Designing a minibinder against the acetylase RimI

The target is RimI from Daejeonella, an enzyme that acetylates ribosomal protein S18. The site combines an exposed strand near its N-terminus with a neighbouring helix and nearby loops.

Target sequence: MSESNQIAVHIRESRPEDCEEVVALLQQLWPDRELNQTALKEAFLRSFKLEGHIIRVAVQGNRLVGLCSISIRNNLKAEGNLANIDELVVDESMRSQRIGKQLLDDAEEIVKMHGCQVLGLESSFHRVDAHRFYEENGYWKQGYYILRDLD

Starting binder, 67 residues: ELRIYVDDDGELWASYDGDDVKLDVDNLARLDVGYDPDDDLIAVVVAYYPEDNPNDLDRMLVIFNVS

In silico complex, binder last:
């Protein structure tokens, strides 16, 4: 046997030094989207200066293999803190290893520590595999996300 | 066949089917074991507080393929 039958991954809070690898992971999440690299890096770095923005990363050795970004905000209808998963992505090479589920469990524990009772997300109608993943983990569809471009 | 043990030097390990992984983390807070029958995976999850960020709860996970 020349190959180990196990993997070891750490989940930790992201750091500014992760910027290049975070951008690469996010490109996998949005493969058909032309990214403004400069704007994305600036948004990533700014998140460390904002309250209620938490970015968790999954790391194998010194390589990022997954990311889950979370926003927590005061919400009048929730009468308190409302949590949202803004991005969840696992590197293509690692998707069959349940890292997505572990990132989701990590996010749920973190938002509970912040007093949130609900963790939500937005997913487009065309992302059938993502919908199945969330449904298998106890998520349910509540409604529509309605947008307007502003000029 | 999954074992969680401490060796003679006091180091914590997870072992499955001849594959041993040292659980070398700071300030261990919790250890959980789960089995996923759909994917035949065992997940050993160690939650810990890193010494340089003691307010952060980090995780180490070791995933064994059950084949």
């Amino acid at each position: 046997m020349s190959e180990s039958n196990q993997i070891a991954v750490h989940i930790r809070e992201s750091r500014p030094e992760d910027c290049e690898e975070v951008v690469a992971l996010l490109q996998q999440l949005w493969p058909d989207r032309e990214l403004n690299q400069t704007a994305l890096k600036e948004a990533f770095l700014r998140s460390f200066k904002l309250e209620g923005h938490i970015i968790r990363v999954a790391v194998q050795g010194n390589r990022l293999v997954g990311l889950c970004s979370i926003s927590i905000r005061n919400n009048l209808k929730a009468e308190g803190n409302l949590a949202n998963i803004d991005e969840l992505v696992v590197d293509e090479s690692m998707r069959s290893q349940r890292i997505g589920k572990q990132l989701l469990d990590d996010a749920e524990e973190i938002v509970k520590m912040h007093g949130c009772q609900v963790l939500g997300l937005e997913s487009s109608f065309h992302r059938v595999d993502a919908h199945r993943f969330y449904e298998e983990n106890g998520y349910w569809k509540q409604g529509y996300y309605i947008l307007r471009d502003l000029d | 066949e999954l074992r969680i043990y401490v060796d003679d030097d006091g180091e914590l390990w997870a072992s499955y089917d001849g594959d041993d992984v040292k659980l070398d983390v700071d300030n261990l807070a919790r250890l959980d074991v789960g089995y996923d029958p759909d994917d035949d995976l065992i997940a050993v999850v160690v939650a810990y507080y890193p010494e340089d960020n003691p307010n952060d709860l980090d995780r180490m996970l070791v995933i064994f393929n059950v084949s």

The binder's sixth strand pairs with the target backbone at N5, I7, V9 and I11. Around this pairing, binder side chains meet target H10, R12 and R56 on the strands, R98 in a loop, and Q102, D106 and E109 on the helix.

All structures and binding outcomes here are computer predictions, not measurements. Each candidate makes one or more swaps in the parent, the best binder so far.

Problem: What does L41D + V62K do to the starting binder?

Solution: The modelled interaction gets weaker, so the parent stays. Binder L41 rests against target Q97 and R98, while binder V62 only grazes target Q6, I7 and A8. Both swaps put charge in place of a hydrophobic strand residue, but the candidate cannot be placed reliably, and neither can be singled out.

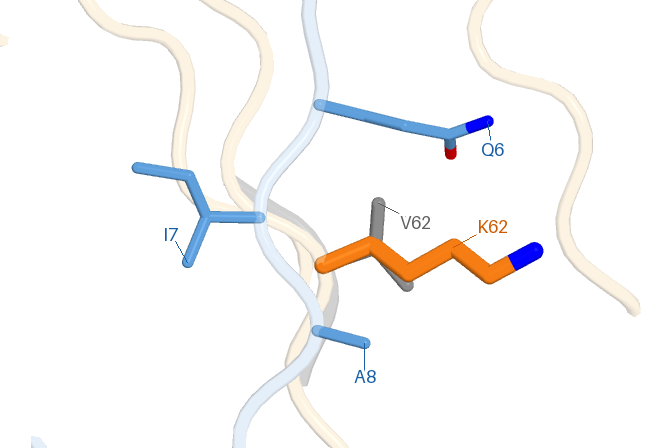
V62K near target Q6, I7 and A8, with the old side chain in gray, the new one in orange and target residues in blue. Dashes in these pictures mark polar contacts in a single prediction; a bond that most other predictions lack is treated as absent in the text.

Problem: How does L41F fare?

Solution: Predicted binding is about the same, and the swap is not kept. Leucine touches target Q97 and R98, whereas phenylalanine lies against R98 alone. The position appears to accept a larger hydrophobic group without profiting from it.

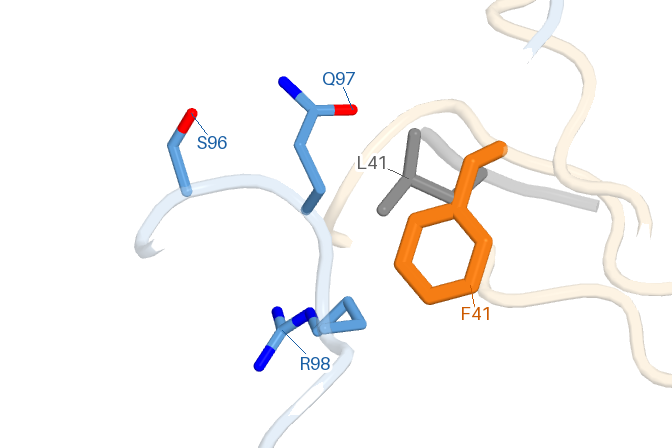
L41F beside target S96, Q97 and R98.

Problem: What follows from D58Q + F64S?

Solution: The pair is predicted to impair binding and is dropped. Binder D58 lies against target R12 and forms a salt bridge with target R56, and binder F64 covers target Q6. Losing either the charge or the ring could matter, but no dependable arrangement emerges to show the new contacts.

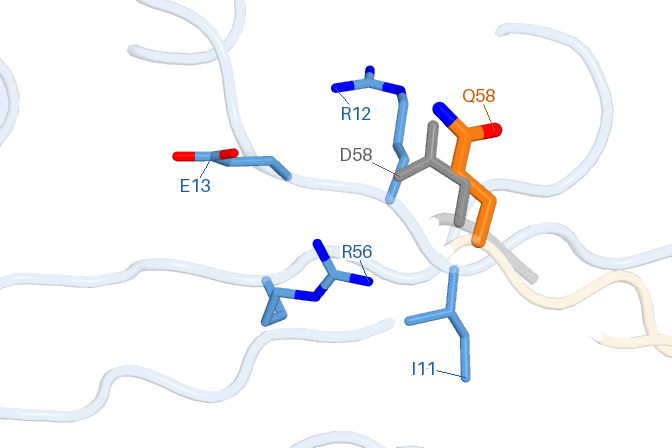
D58Q near target R12, E13 and R56.

Problem: What about D58Q + M60Q?

Solution: This too is expected to hurt, and the parent stands. Along with the charge facing target R56, it removes the methionine that leans on target H10. The new geometry is uncertain, and although D58Q recurs, it is not tested alone.

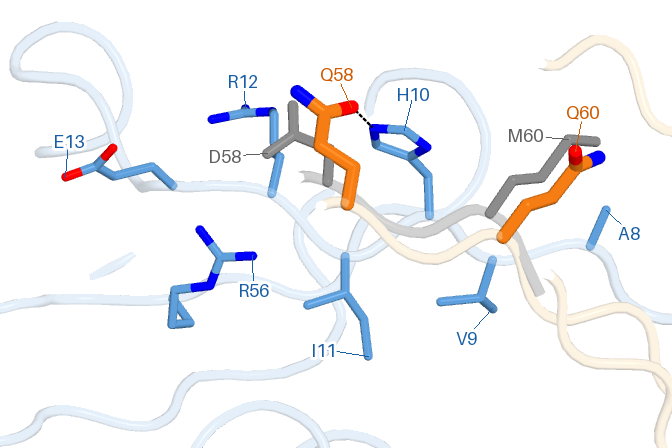
D58Q + M60Q with target A8 through E13 and R56.

Problem: What is the effect of D56E?

Solution: The modelled interaction gets much stronger, and this candidate becomes the parent. In a binder loop, D56 sits near the like charge of target E13. Glutamate is still near that charge, but it also rests against E13 and hydrogen-bonds to its backbone. The extra methylene probably supplies the reach.

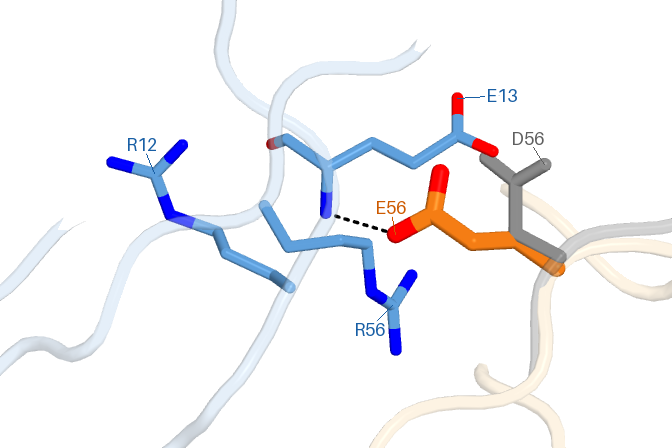
D56E beside target R12, E13 and R56.

Problem: How does L41M + M60R compare with the new parent?

Solution: It is predicted to impair binding severely and is discarded. The swaps alter the leucine near target R98 and the methionine against target H10. Arginine may be unwelcome so close to target H10 and R12, but without a trustworthy model of the complex that remains a guess.

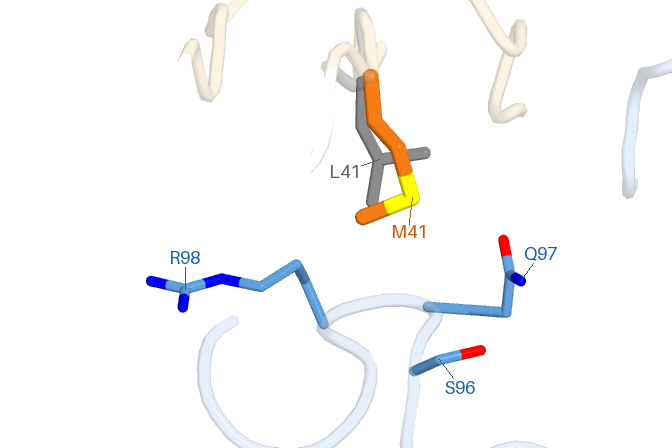
L41M, overlaid on the earlier design's pose, near target S96, Q97 and R98.

Problem: What does N53Y do?

Solution: It is expected to help and is carried forward alongside D56E. Binder N53 has no lasting contact with the target, whereas tyrosine lies against target R15 and hydrogen-bonds to it. A ring tipped with a hydroxyl suits arginine's flat, polar end, which may explain the gain. Binder D19 also settles against target Q6.

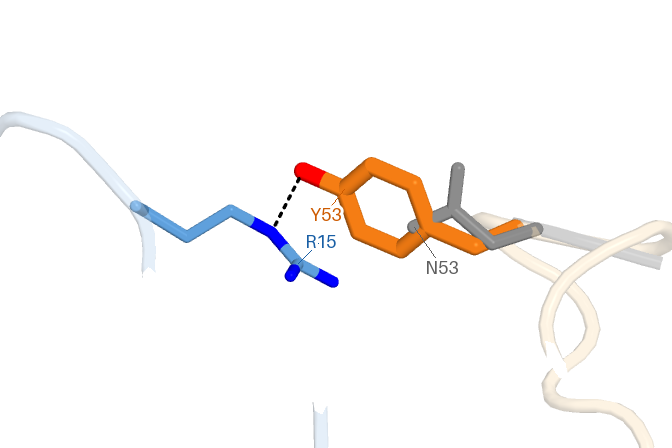
N53Y next to target R15.

Problem: What happens with Y48R?

Solution: The modelled interaction gets much weaker, so Y48 stays. Tyrosine both hydrogen-bonds to target H10 and presses against it, while arginine keeps only the bond. Binder D24 and D58 gain bonds to H10, but binder E56 loses its bond to target E13, and D58 loses its hold on target R12 and R56. The ring may help seat this whole region.

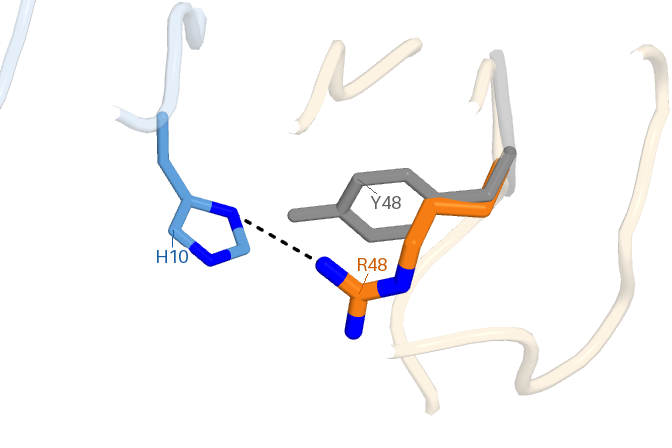
Y48R next to target H10.

Problem: And Y48M?

Solution: It is expected to hurt badly and is also rejected. Methionine only brushes target H10. Binder L57 gains contact with target I110, but the E56 hydrogen bond, the D58 salt bridge and binder L61's contact with target I11 disappear. Neither a hydrogen bond nor hydrophobic character alone seems to replace tyrosine.

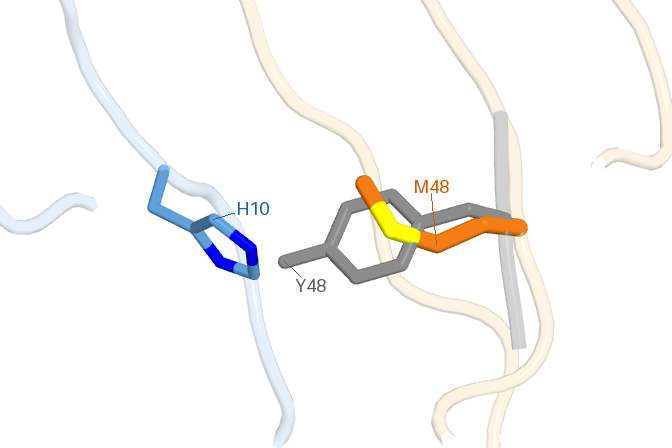
Y48M next to target H10.

Problem: What comes of E11D?

Solution: Predicted binding holds level, and the parent is retained. This position on the binder's second strand makes no persistent target contact with either acid, which fits the outcome.

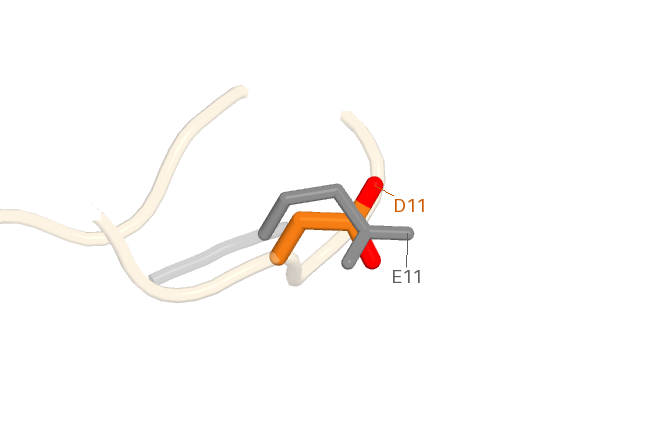
E11D, with no target residue close enough to be drawn.

Problem: How does R30V fare?

Solution: It is predicted to impair binding greatly, so R30 remains. Binder R30 forms a salt bridge with E109 on the target helix. Valine has neither the charge nor the reach for this, and the candidate finds no well-defined placement, suggesting that the bridge is an anchor.

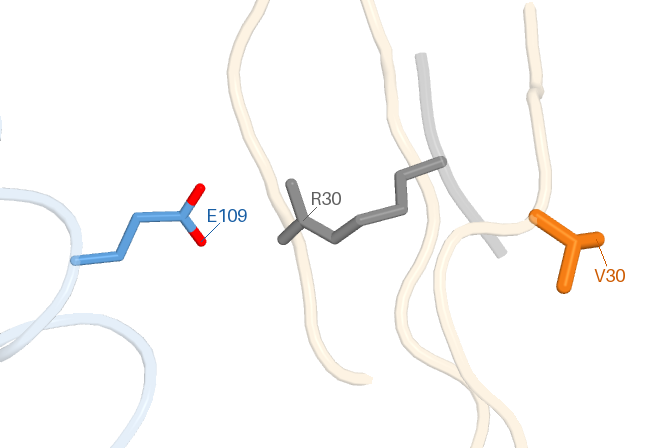
R30V, overlaid on the earlier design's pose, near target E109.

Problem: What does A43I + L61I do?

Solution: The modelled interaction gets stronger, and both swaps join the parent. Binder residue 43 only skims target Q102 before and after. Binder residue 61 keeps its backbone bond to target V9 and its packing with I11 and Q102, but no longer packs with V9. These contacts do not explain the gain, though isoleucine's preference for strands might steady the binder's sheet.

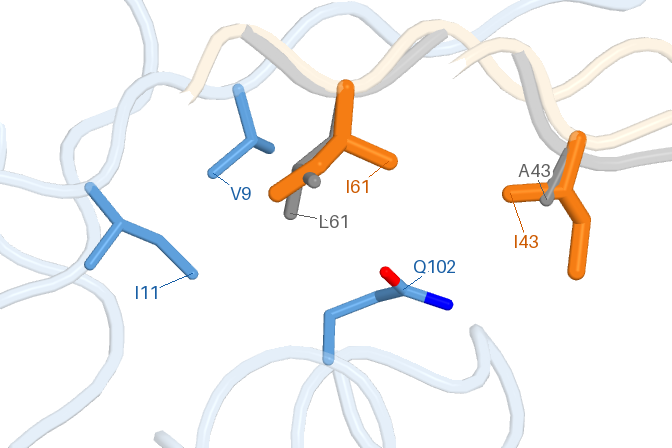
A43I + L61I near target V9, I11 and Q102.

Problem: What is the outcome of E56V + I61L?

Solution: The pair is expected to hurt greatly and is set aside. In the parent, E56 bonds to the target E13 backbone and also forms a salt bridge with target R15. Valine touches target I110 instead, and binder Y53 shifts from R15 to E13. Binder L61 regains its earlier packing with target V9, so the disturbed loop is the likelier cause.

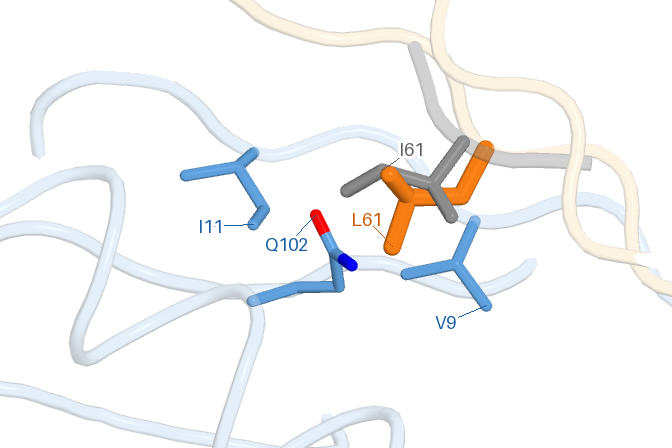
I61L near target V9, I11 and Q102.

Problem: How does D39Q + E56K compare?

Solution: The modelled interaction gets far weaker, and the parent stays. Lysine makes a salt bridge with target E13, but the glutamate's contacts vanish, binder Y53 leaves target R15, and binder Y48 loosens against target H10. Binder Q39 also gives up the salt bridge with target R98. Either swap may be responsible, and the new charge pair evidently does not compensate.

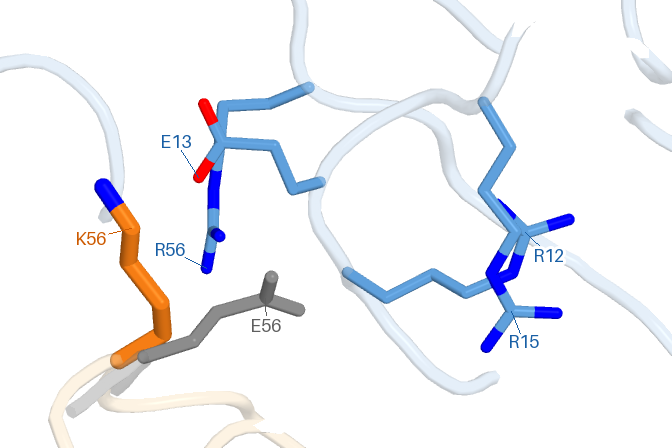
E56K among target R12, E13, R15 and R56.

Problem: What happens with V21R + M60T?

Solution: A large loss of binding is predicted, and neither swap is kept. Binder V21 touches target Q6, and binder M60 touches target H10. A bulky charge at the first position or a shorter side chain at the second could spoil the fit, but the complex is too uncertain to tell.

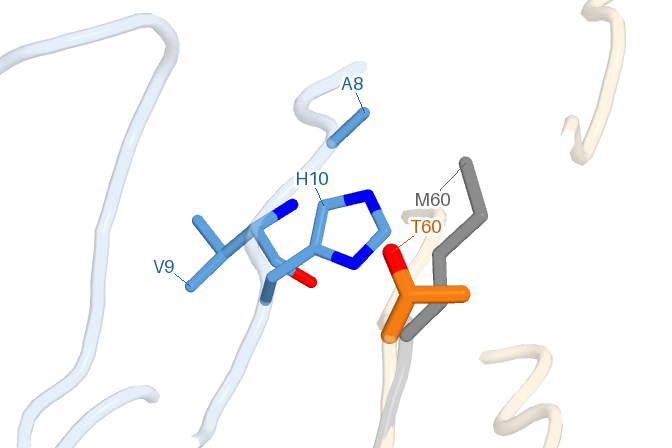
M60T, overlaid on the earlier design's pose, near target A8, V9 and H10.

Problem: What follows from D58N + I61L?

Solution: The modelled interaction is essentially unchanged, so the parent stands. Binder N58 still lies against target R12 but lacks the salt bridge with target R56, while binder L61 adds packing with target V9. That bridge seems dispensable in this setting, although the swaps could offset each other.

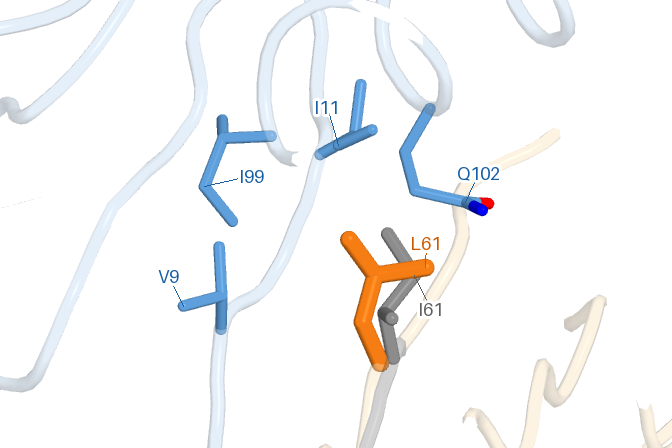
I61L among target V9, I11, I99 and Q102.

Problem: What is the effect of M60Y?

Solution: It is expected neither to help nor to hurt, and is not adopted. Methionine touches target H10, and tyrosine spreads across A8, V9 and H10, while binder R59 loses its packing with target I11. There appears to be room for a ring, with no net benefit.

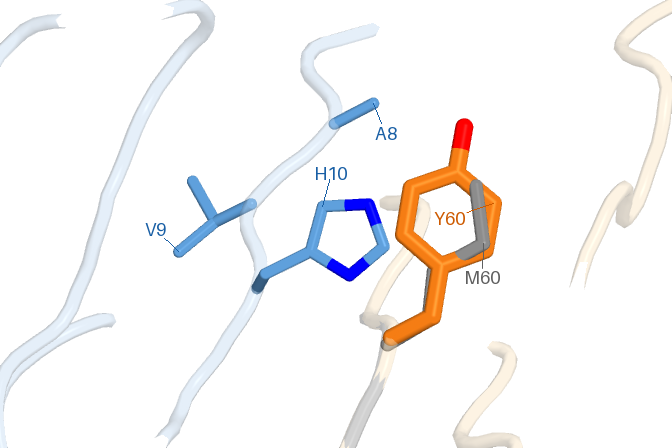
M60Y beside target A8, V9 and H10.

Problem: How does R59M fare?

Solution: Predicted binding stays about the same, and the parent is kept. Binder R59 forms salt bridges with target D106 and E109 and bonds to the D105 backbone. Methionine loses these but keeps the backbone pairing and packing with target I11, and rests against E109. A long neutral side chain seems able to stand in for the charge.

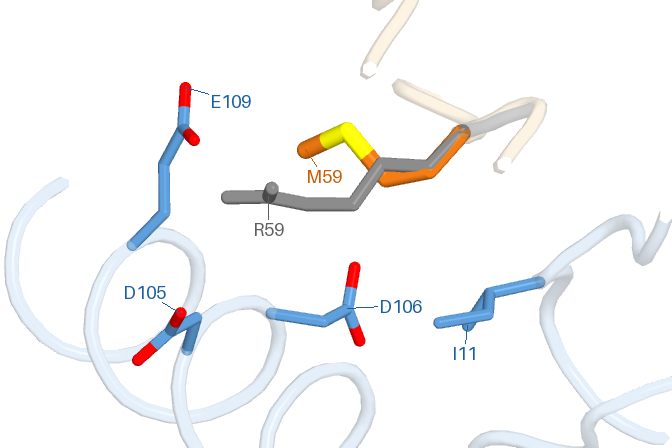
R59M among target I11, D105, D106 and E109.

The best design carries A43I + N53Y + D56E + L61I. It is predicted to bind far better than the starting binder, and its interface is modelled with confidence.

Final sequence: ELRIYVDDDGELWASYDGDDVKLDVDNLARLDVGYDPDDDLIIVVVAYYPEDYPNELDRMIVIFNVS

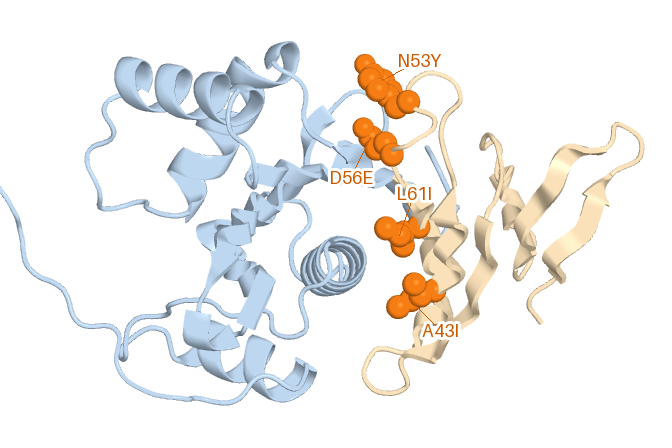
The final complex, with the target in pale blue, the binder in pale orange and side chains that differ from the start as orange spheres.

The predictions favor a binder that extends the target's sheet, with binder residues 59, 61, 63 and 65 pairing along the backbone of target I11, V9, I7 and N5. On that binder strand, position 59 accepts arginine or methionine, 60 accepts methionine or tyrosine, and 61 suits a branched hydrophobic residue. Isoleucines at 43 and 61 are favored as a pair. Position 58 appears to tolerate asparagine as well as aspartate.

Beside the strand, the predictions favor binder tyrosine 48 against target H10, glutamate 56 reaching the target E13 backbone and R15, and tyrosine 53 against that same arginine. They also favor keeping binder R30 opposite target E109. The best design retains binder D36 and D39 opposite target R98, though neither is tested alone.

The clearest things to avoid are removing the binder's ring at 48 or its long positive side chain at 30. Valine or lysine at 56, and glutamine, arginine or threonine at 60, also accompany weaker predicted binding, but that evidence comes only from paired swaps.